# Editing a nanobody against a bacterial NIPSNAP domain-containing protein

The target is a NIPSNAP domain-containing protein from bacteria: MAFYELRKYKIRRGKMNDWLKLMEGEIIPFQVSRGMVITASFRGENDDSVYIWMRRFNSEKERERLYKAVYEHPQWVNEIAPRVGKLIHREKIEVQRVIPTKKSTTQ

The starting binder is a nanobody, numbered sequentially rather than by an antibody scheme: QLQLVESGGGLVQAGGSLRLSCTASGFTFEMGWFRQGPGKEREFVASILRSGSDINYADSVKGRFTISRDNAKNTLYLQMNSLKSEDTAVYYCAAVKYDDFGGYYRESYYKYWGKGTRVTVSS

This is the structural model for those sequences.
């Protein structure tokens, strides 16, 4: 059954623009190139520390396969991941698994 | 399922040293050490990413403990120096298999746990 990860990050003070450059310029294109479906990407309207994004998976088996394809990849391990911690507070990440309601415009 | 096996615990005099090891059965992104002292809740000790970056320590061990990993051997280490009686605990290896951008100090972030190795610091 299809589900979403709703992911909320706290961005380090003064780092939102750098984060968006990394996230939108490198992370999202890389994850999409490996087959991930990224359905939303938002920043806080009045809080420059808030970043929210969503990924869709058709099943837990698909999620595990795509996680392996992305997160075991040398580009992720050696190039991308070391830069993420300099821009976000990893200790404050929140992740919630959700499913669409019947009339959601996102299915 | 990813399995973690700790070793290297034992009895040591205060001021002494021990080196703990934890062997993982497969790929891990982030690994950490937690410990549970007698009658206490389990607490964060140290963590490290697969790249060797983003090393974190609890304040109580900073400067005395060193975390490291050898990815070719899938092994995590904790070098414990200047041991104190307060360091007496069962030490647990913990891991997250994939980069899920989690909170390194939280037990709930780590999905895989070893059975622990006992460290006793005497006198």
């Amino acid at each position: 059954m299809a589900f979403y990860e709703l992911r909320k990050y706290k961005i380090r003070r003064g780092k939102m623009n750098d984060w968006l450059k990394l996230m939108e310029g490198e992370i999202i294109p890389f994850q999409v190139s490996r087959g991930m479906v990224i359905t939303a990407s938002f920043r806080g309207e009045n809080d420059d520390s808030v970043y929210i994004w969503m990924r869709r998976f058709n099943s837990e088996k698909e999620r595990e396969r795509l996680y392996k394809a992305v997160y075991e990849h040398p580009q992720w391990v050696n190039e991308i991941a070391p830069r993420v911690g300099k821009l976000i507070h990893r200790e404050k990440i929140e992740v919630q698994r959700v499913i669409p309601t019947k009339k959601s415009t996102t299915q | 399922q990813l399995q973690l096996v700790e070793s290297g615990g034992g009895l040591v005099q205060a001021g002494g040293s021990l080196r703990l090891s934890c062997t993982a059965s497969g790929f891990t992104f982030e690994m950490g050490w937690f410990r549970q002292g007698p009658g206490k809740e389990r607490e964060f000790v140290a963590s490290i990413l697969r790249s060797g970056s983003d090393i974190n320590y609890a304040d109580s061990v900073k400067g005395r403990f060193t975390i490291s990993r050898d990815n070719a051997k899938n092994t995590l280490y904790l070098q414990m120096n200047s041991l104190k009686s307060e360091d007496t605990a069962v030490y647990y290896c913990a891991a997250v298999k994939y980069d899920d951008f989690g909170g390194y100090y939280r037990e709930s972030y780590y999905k895989y746990w070893g059975k622990g190795t006992r460290v006793t610091v005497s006198s």

Every structure and outcome here is a computed prediction, and none has been checked by experiment.

## Glycine 102 to tyrosine

We begin with the starting nanobody as the parent sequence and change glycine 102 to tyrosine. This glycine only grazes the target's Arg90, Glu91 and Ile93.

The predicted outcome for engagement of the target is a loss, so the parent sequence stays. The mutant has no reliably modelled binding arrangement. Perhaps the ring lacks room, or the loop needs glycine's backbone freedom.

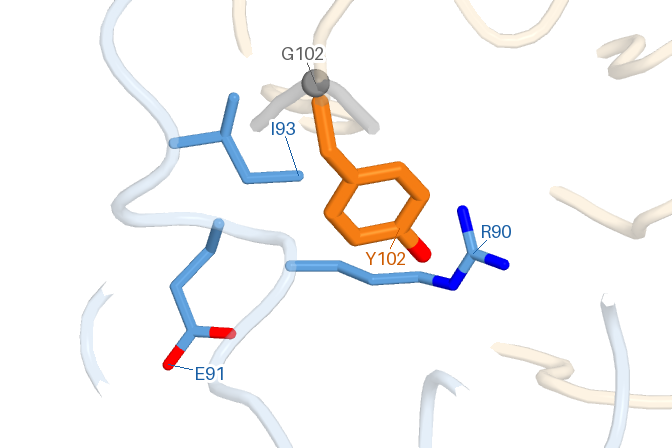
Glycine 102 to tyrosine, with the old residue gray, the new one orange, and target Arg90, Glu91 and Ile93 blue. Here and below, any dashes link polar atoms that lie close in one sampled model; the text goes by what most predictions agree on, which may be fewer bonds.

## Phenylalanine 101 to glycine

Changing phenylalanine 101 to glycine removes a binder ring that rests against the target's Tyr9, Trp76, Val84, Arg90 and Ile93.

The glycine form is predicted to grip the target about as tightly as the parent sequence, and is not adopted. Glycine merely brushes target Arg90 and Ile93, while binder Phe27 gains contact with target Tyr71. Evidently, a side chain can touch many residues yet contribute little overall.

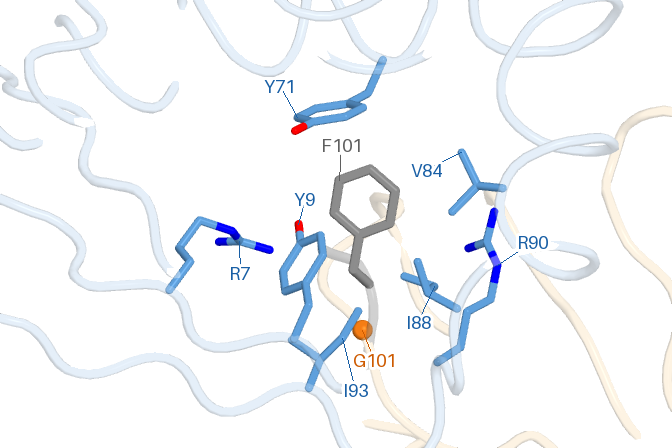
Phenylalanine 101 to glycine, among target residues including Tyr9, Val84, Arg90 and Ile93.

## Tyrosine 109 to arginine

This mutant changes tyrosine 109 to arginine, at a binder position with no lasting target contact.

By prediction, it should bind more avidly than the parent sequence, and the edit is carried forward. The arginine lightly touches target Arg90 and Glu91. Target Tyr71 gains contact with binder Phe27 and Asp100 and loses it with binder Asp99. A positive charge near the glutamate may help, although no salt bridge appears.

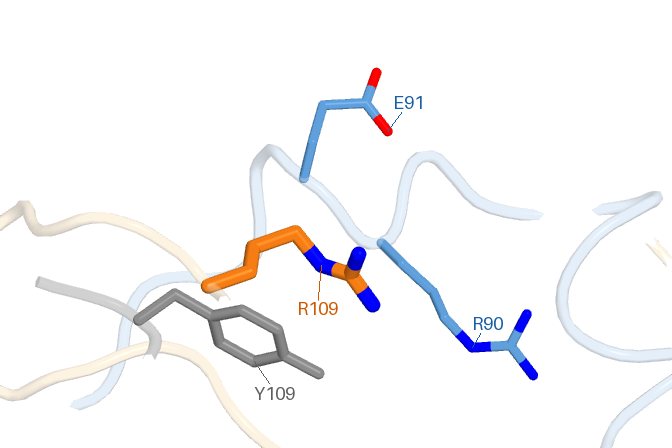
Tyrosine 109 to arginine, beside target Arg90 and Glu91.

## Aspartate 54 to tryptophan and arginine 106 to asparagine

Two binder edits come together: aspartate 54 to tryptophan and arginine 106 to asparagine. The aspartate just reaches target Arg90, and the arginine has no consistent partner on the target.

The computed outcome for engagement is a large loss, and neither edit is kept. No dependable complex emerges, so contacts cannot explain the result, and we cannot say which edit is responsible.

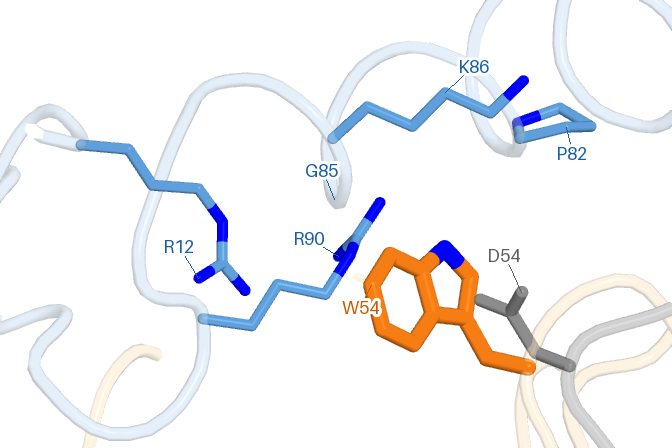
Aspartate 54 to tryptophan, with target Arg12, Pro82, Gly85, Lys86 and Arg90.

## Phenylalanine 29 to tryptophan

Binder Phe29 lies against Ala81 in a target helix. Changing phenylalanine 29 to tryptophan enlarges the aromatic surface there.

The tryptophan form is expected to grip less tightly, and the parent sequence stands. The new ring keeps the contact with target Ala81 and adds target Val77, so lost contact is not the explanation. The larger ring may simply fit this surface less comfortably.

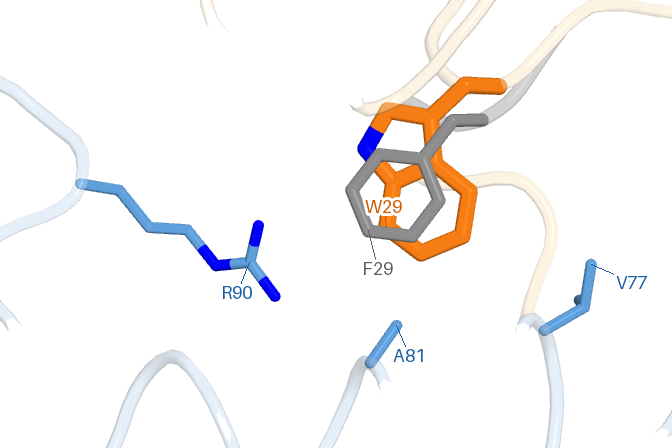
Phenylalanine 29 to tryptophan, near target Val77, Ala81 and Arg90.

## Phenylalanine 27 to tyrosine

The edit phenylalanine 27 to tyrosine adds a hydroxyl to a binder ring that sits against the target's helical residues Tyr71, Glu72 and Val77.

This mutant is predicted to bind far less avidly than the parent sequence and is set aside. Its placement on the target is uncertain. One possible reason is that the hydroxyl would have to shed water without finding a hydrogen-bond partner in return.

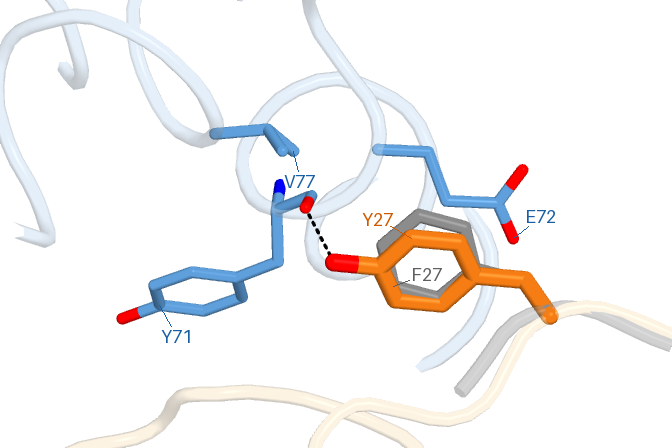
Phenylalanine 27 to tyrosine, with target Tyr71, Glu72 and Val77.

## Aspartate 100 to isoleucine and tyrosine 104 to phenylalanine

Here aspartate 100 to isoleucine accompanies tyrosine 104 to phenylalanine. Binder Asp100 makes a backbone hydrogen bond to target Arg7, hydrogen-bonds to target Tyr67, and lies against both that ring and target Tyr71. Binder Tyr104 touches target Val95.

The modelled outcome for engagement is a loss, and both edits are dropped. The isoleucine rests on target Arg90 instead of the aspartate's partners, and the phenylalanine only skims target Glu91. Binder Asp54 gains a salt bridge with target Arg90. The lost hydrogen bonds are a plausible cost, but neither edit is tested alone.

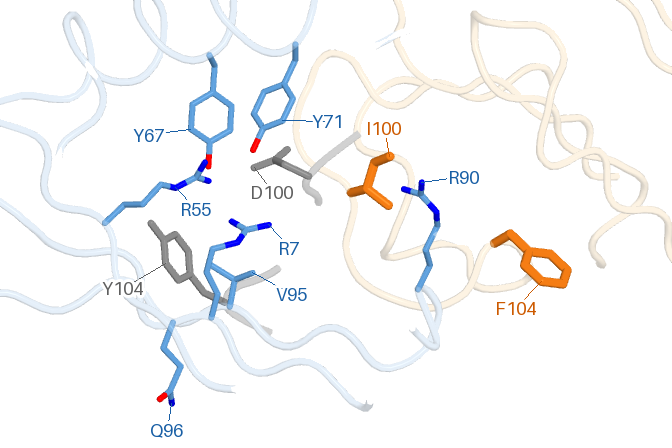
Aspartate 100 to isoleucine and tyrosine 104 to phenylalanine, with target residues including Arg7, Tyr67, Tyr71, Arg90 and Val95.

## Aspartate 99 to threonine

Binder Asp99 nestles against target Trp76, hydrogen-bonds to it, and forms a salt bridge with target Arg90. Changing aspartate 99 to threonine substitutes a neutral, branched side chain.

The threonine form is predicted to grip far less tightly, so aspartate stays. No trustworthy bound structure is available. A lone hydroxyl probably cannot replace a carboxylate, which can accept a hydrogen bond and pair with a positive charge at once.

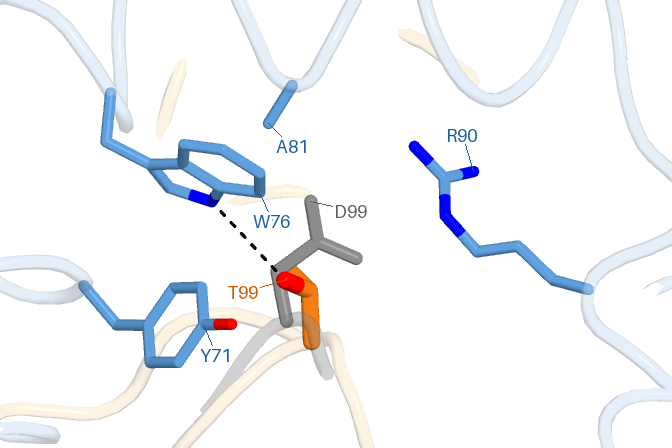
Aspartate 99 to threonine, with target Tyr71, Trp76, Ala81 and Arg90.

## Tyrosine 105 to serine and serine 108 to asparagine

This mutant combines tyrosine 105 to serine with serine 108 to asparagine. In the parent sequence, neither binder residue holds a steady contact with the target.

The mutant is expected to bind more avidly, and it becomes the parent sequence. The new serine grazes target Glu91, while the asparagine still finds no regular partner. Binder Arg109 now leans on target Arg90, despite their like charges. These contacts do not readily explain the gain. The loop may settle differently, and any credit belongs to the pair.

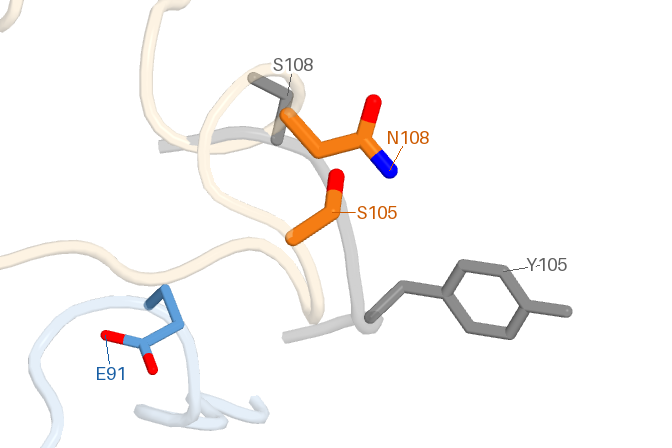
Tyrosine 105 to serine and serine 108 to asparagine, with target Glu91 and the old binder laid onto the new pose.

## Phenylalanine 29 to tyrosine

Binder Phe29 now touches both Ala81 and Arg90 of the target. Changing phenylalanine 29 to tyrosine gives its ring a polar tip.

The predicted outcome for engagement is a large loss, and the edit is discarded. The tyrosine stays on target Ala81 and hydrogen-bonds to target Arg90, but binder Arg109 loses its contacts with target Arg90 and Glu91. The new bond may draw the target's arginine out of a more useful arrangement.

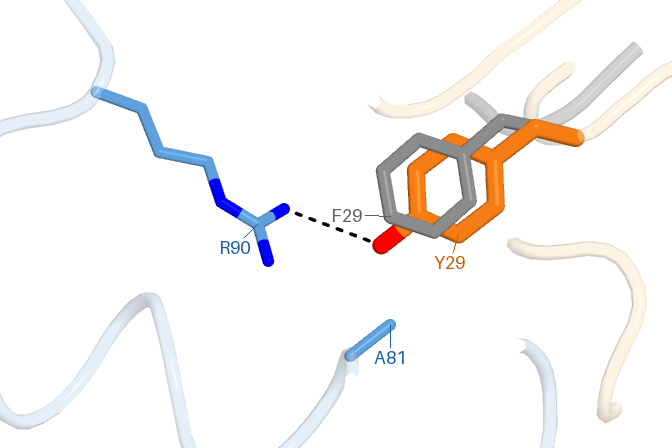
Phenylalanine 29 to tyrosine, beside target Ala81 and Arg90.

## Aspartate 99 to valine

Changing aspartate 99 to valine puts a nonpolar group in place of the binder carboxylate that links target Trp76 and Arg90.

The valine form is computed to grip less tightly and is not retained. Valine instead touches target Ile93 and makes a backbone hydrogen bond to target Arg7. Its binder neighbour Asp100 gives up its hydrogen bonds to target Arg7 and Tyr67 and its contact with target Tyr71, gaining a salt bridge with target Arg63. This suggests that the aspartate at position 99 also holds the binder loop in place.

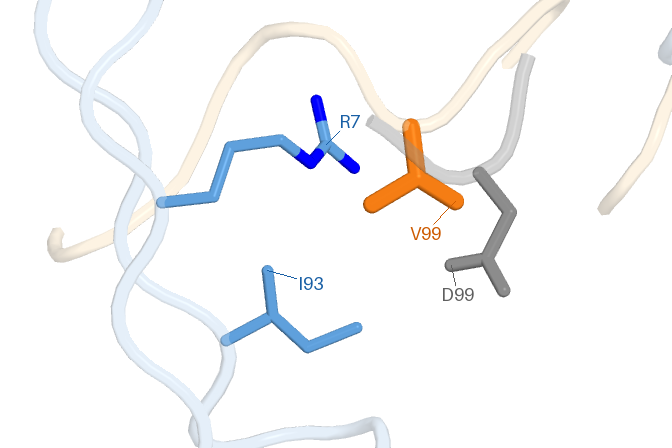
Aspartate 99 to valine, with target Arg7 and Ile93 and the old binder superimposed on the new pose.

## Leucine 49 to phenylalanine

The edit leucine 49 to phenylalanine enlarges a hydrophobic binder residue that has no persistent target contact.

In the model, this mutant should bind more avidly than the parent sequence, which it replaces. The ring settles against target Arg90, while binder Phe29 loses its contact with that residue. Aromatic faces interact well with arginine's flat, positively charged end, which may account for the improvement.

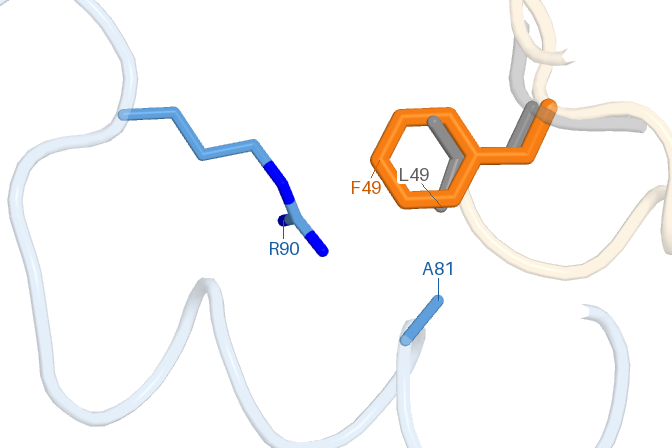
Leucine 49 to phenylalanine, with target Ala81 and Arg90.

## Aspartate 99 to asparagine

Changing aspartate 99 to asparagine preserves shape while removing charge. The binder's aspartate still has its hydrogen bond and packing with target Trp76 and its salt bridge with target Arg90.

The expected outcome for engagement is a large loss, so the parent sequence is unchanged. Asparagine makes a backbone hydrogen bond to target Trp76 and a hydrogen bond to target Arg90. Binder Phe49 loses that arginine, while binder Phe101 gains contact with target Ala81 and a backbone hydrogen bond to target Arg7. Since asparagine keeps both partners, the charge itself appears to matter.

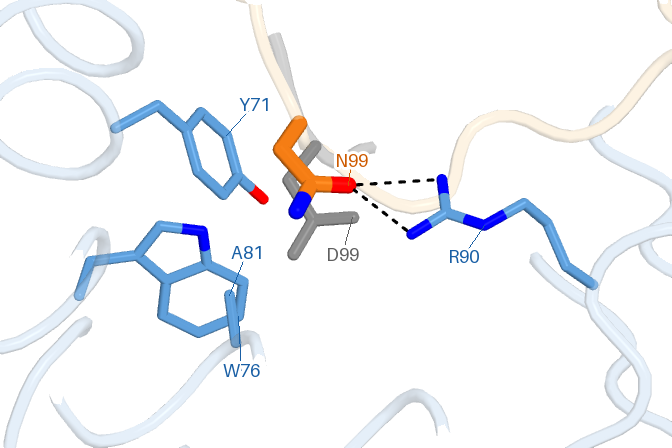
Aspartate 99 to asparagine, among target Tyr71, Trp76, Ala81 and Arg90.

## Phenylalanine 49 to aspartate and aspartate 99 to valine

Together, phenylalanine 49 to aspartate and aspartate 99 to valine relocate a negative charge on the binder. Both old residues contact target Arg90, and the aspartate also engages target Trp76.

This form is predicted to grip far less tightly, and neither edit survives. It cannot be placed on the target with confidence. The valine was already unfavorable in an earlier parent sequence, and a carboxylate at position 49 apparently offers no rescue.

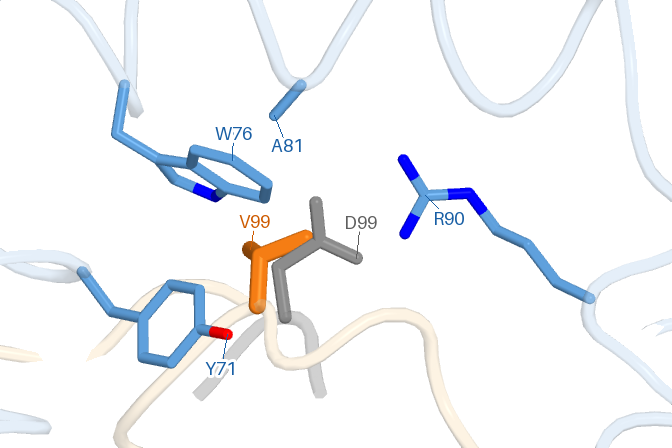
The aspartate 99 to valine edit, with target Tyr71, Trp76, Ala81 and Arg90.

## Phenylalanine 29 to histidine

Changing phenylalanine 29 to histidine places a smaller, more polar ring where the binder meets target Ala81.

The mutant is predicted to bind less avidly than the parent sequence, so phenylalanine remains. Histidine makes only glancing contact with target Ala81 and Arg90. Taken with tryptophan and tyrosine, this suggests that the site prefers a wholly nonpolar ring of phenylalanine's size.

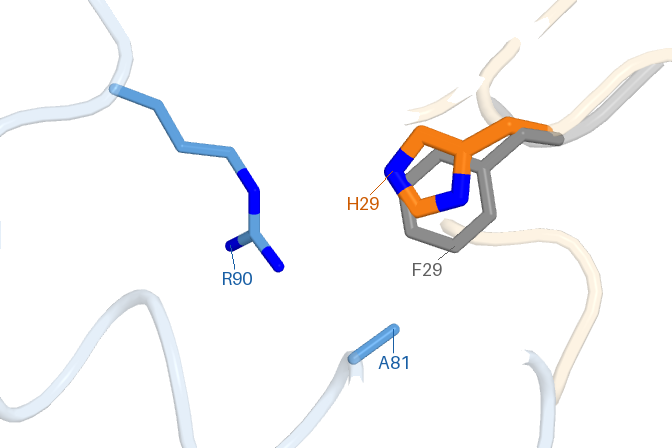
Phenylalanine 29 to histidine, near target Ala81 and Arg90.

## Aspartate 99 to leucine and glycine 103 to valine

This mutant pairs aspartate 99 to leucine with glycine 103 to valine. The binder's aspartate bridges target Trp76 and Arg90, and its glycine shares a backbone-to-backbone hydrogen bond with target Glu91.

The computed outcome for engagement is a loss, and the pair is rejected. The binder shifts, with the leucine making a backbone hydrogen bond to target Arg7 and the valine touching target Glu94. Binder Phe29, Asp100 and Phe101 pick up target Arg90, Arg63 and Arg97, respectively. However, binder Tyr98 no longer lies against target Glu72, and binder Asp100 loses its hold on target Arg7 and Tyr71. The new contacts seem a poor exchange, though the two edits' effects cannot be separated.

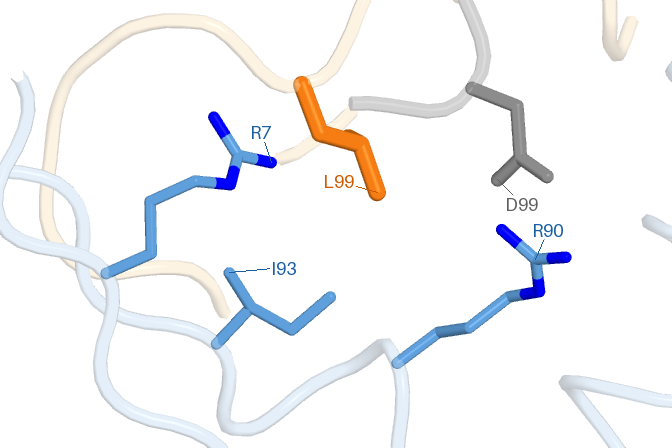
Aspartate 99 to leucine, with target Arg7, Arg90 and Ile93 and the old binder overlaid on the new pose.

## The resulting nanobody

The best design overall carries leucine 49 to phenylalanine, tyrosine 105 to serine, serine 108 to asparagine and tyrosine 109 to arginine: QLQLVESGGGLVQAGGSLRLSCTASGFTFEMGWFRQGPGKEREFVASIFRSGSDINYADSVKGRFTISRDNAKNTLYLQMNSLKSEDTAVYYCAAVKYDDFGGYSRENRYKYWGKGTRVTVSS

It is predicted to bind far better than the starting nanobody, with moderate confidence in the modelled interface.

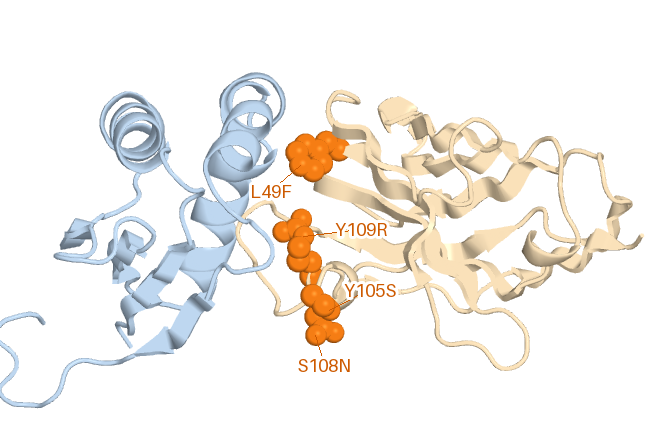
The whole complex, with the target pale blue, the binder pale orange, and side chains that differ from the start as orange spheres.

## What this target wants from a binder

The predictions favor an aspartate at binder position 99, linking target Trp76 and Arg90, since every mutant that replaces it fares worse. They also favor binder Phe49 against target Arg90, and binder Arg109 alongside target Arg90 and Glu91. Binder Ser105 and Asn108 are supported only as a pair.

On the target's helices, the predictions favor phenylalanine at binder position 27, against target Tyr71 and Glu72, and at position 29, against target Ala81. Binder Asp100 and Gly103 supply hydrogen bonds, though neither is edited alone. Binder Tyr98 and Arg50 also contact the helices, but alternatives to them are untested.

The models argue against neutralizing binder position 99, adding a hydroxyl at 27 or 29, swapping in other rings at 29, or placing a bulky tyrosine at 102. The ring at binder position 101 appears dispensable, at least in the starting design. For predicted binding to this target, well-matched charge and shape seem to count for more than extra contacts.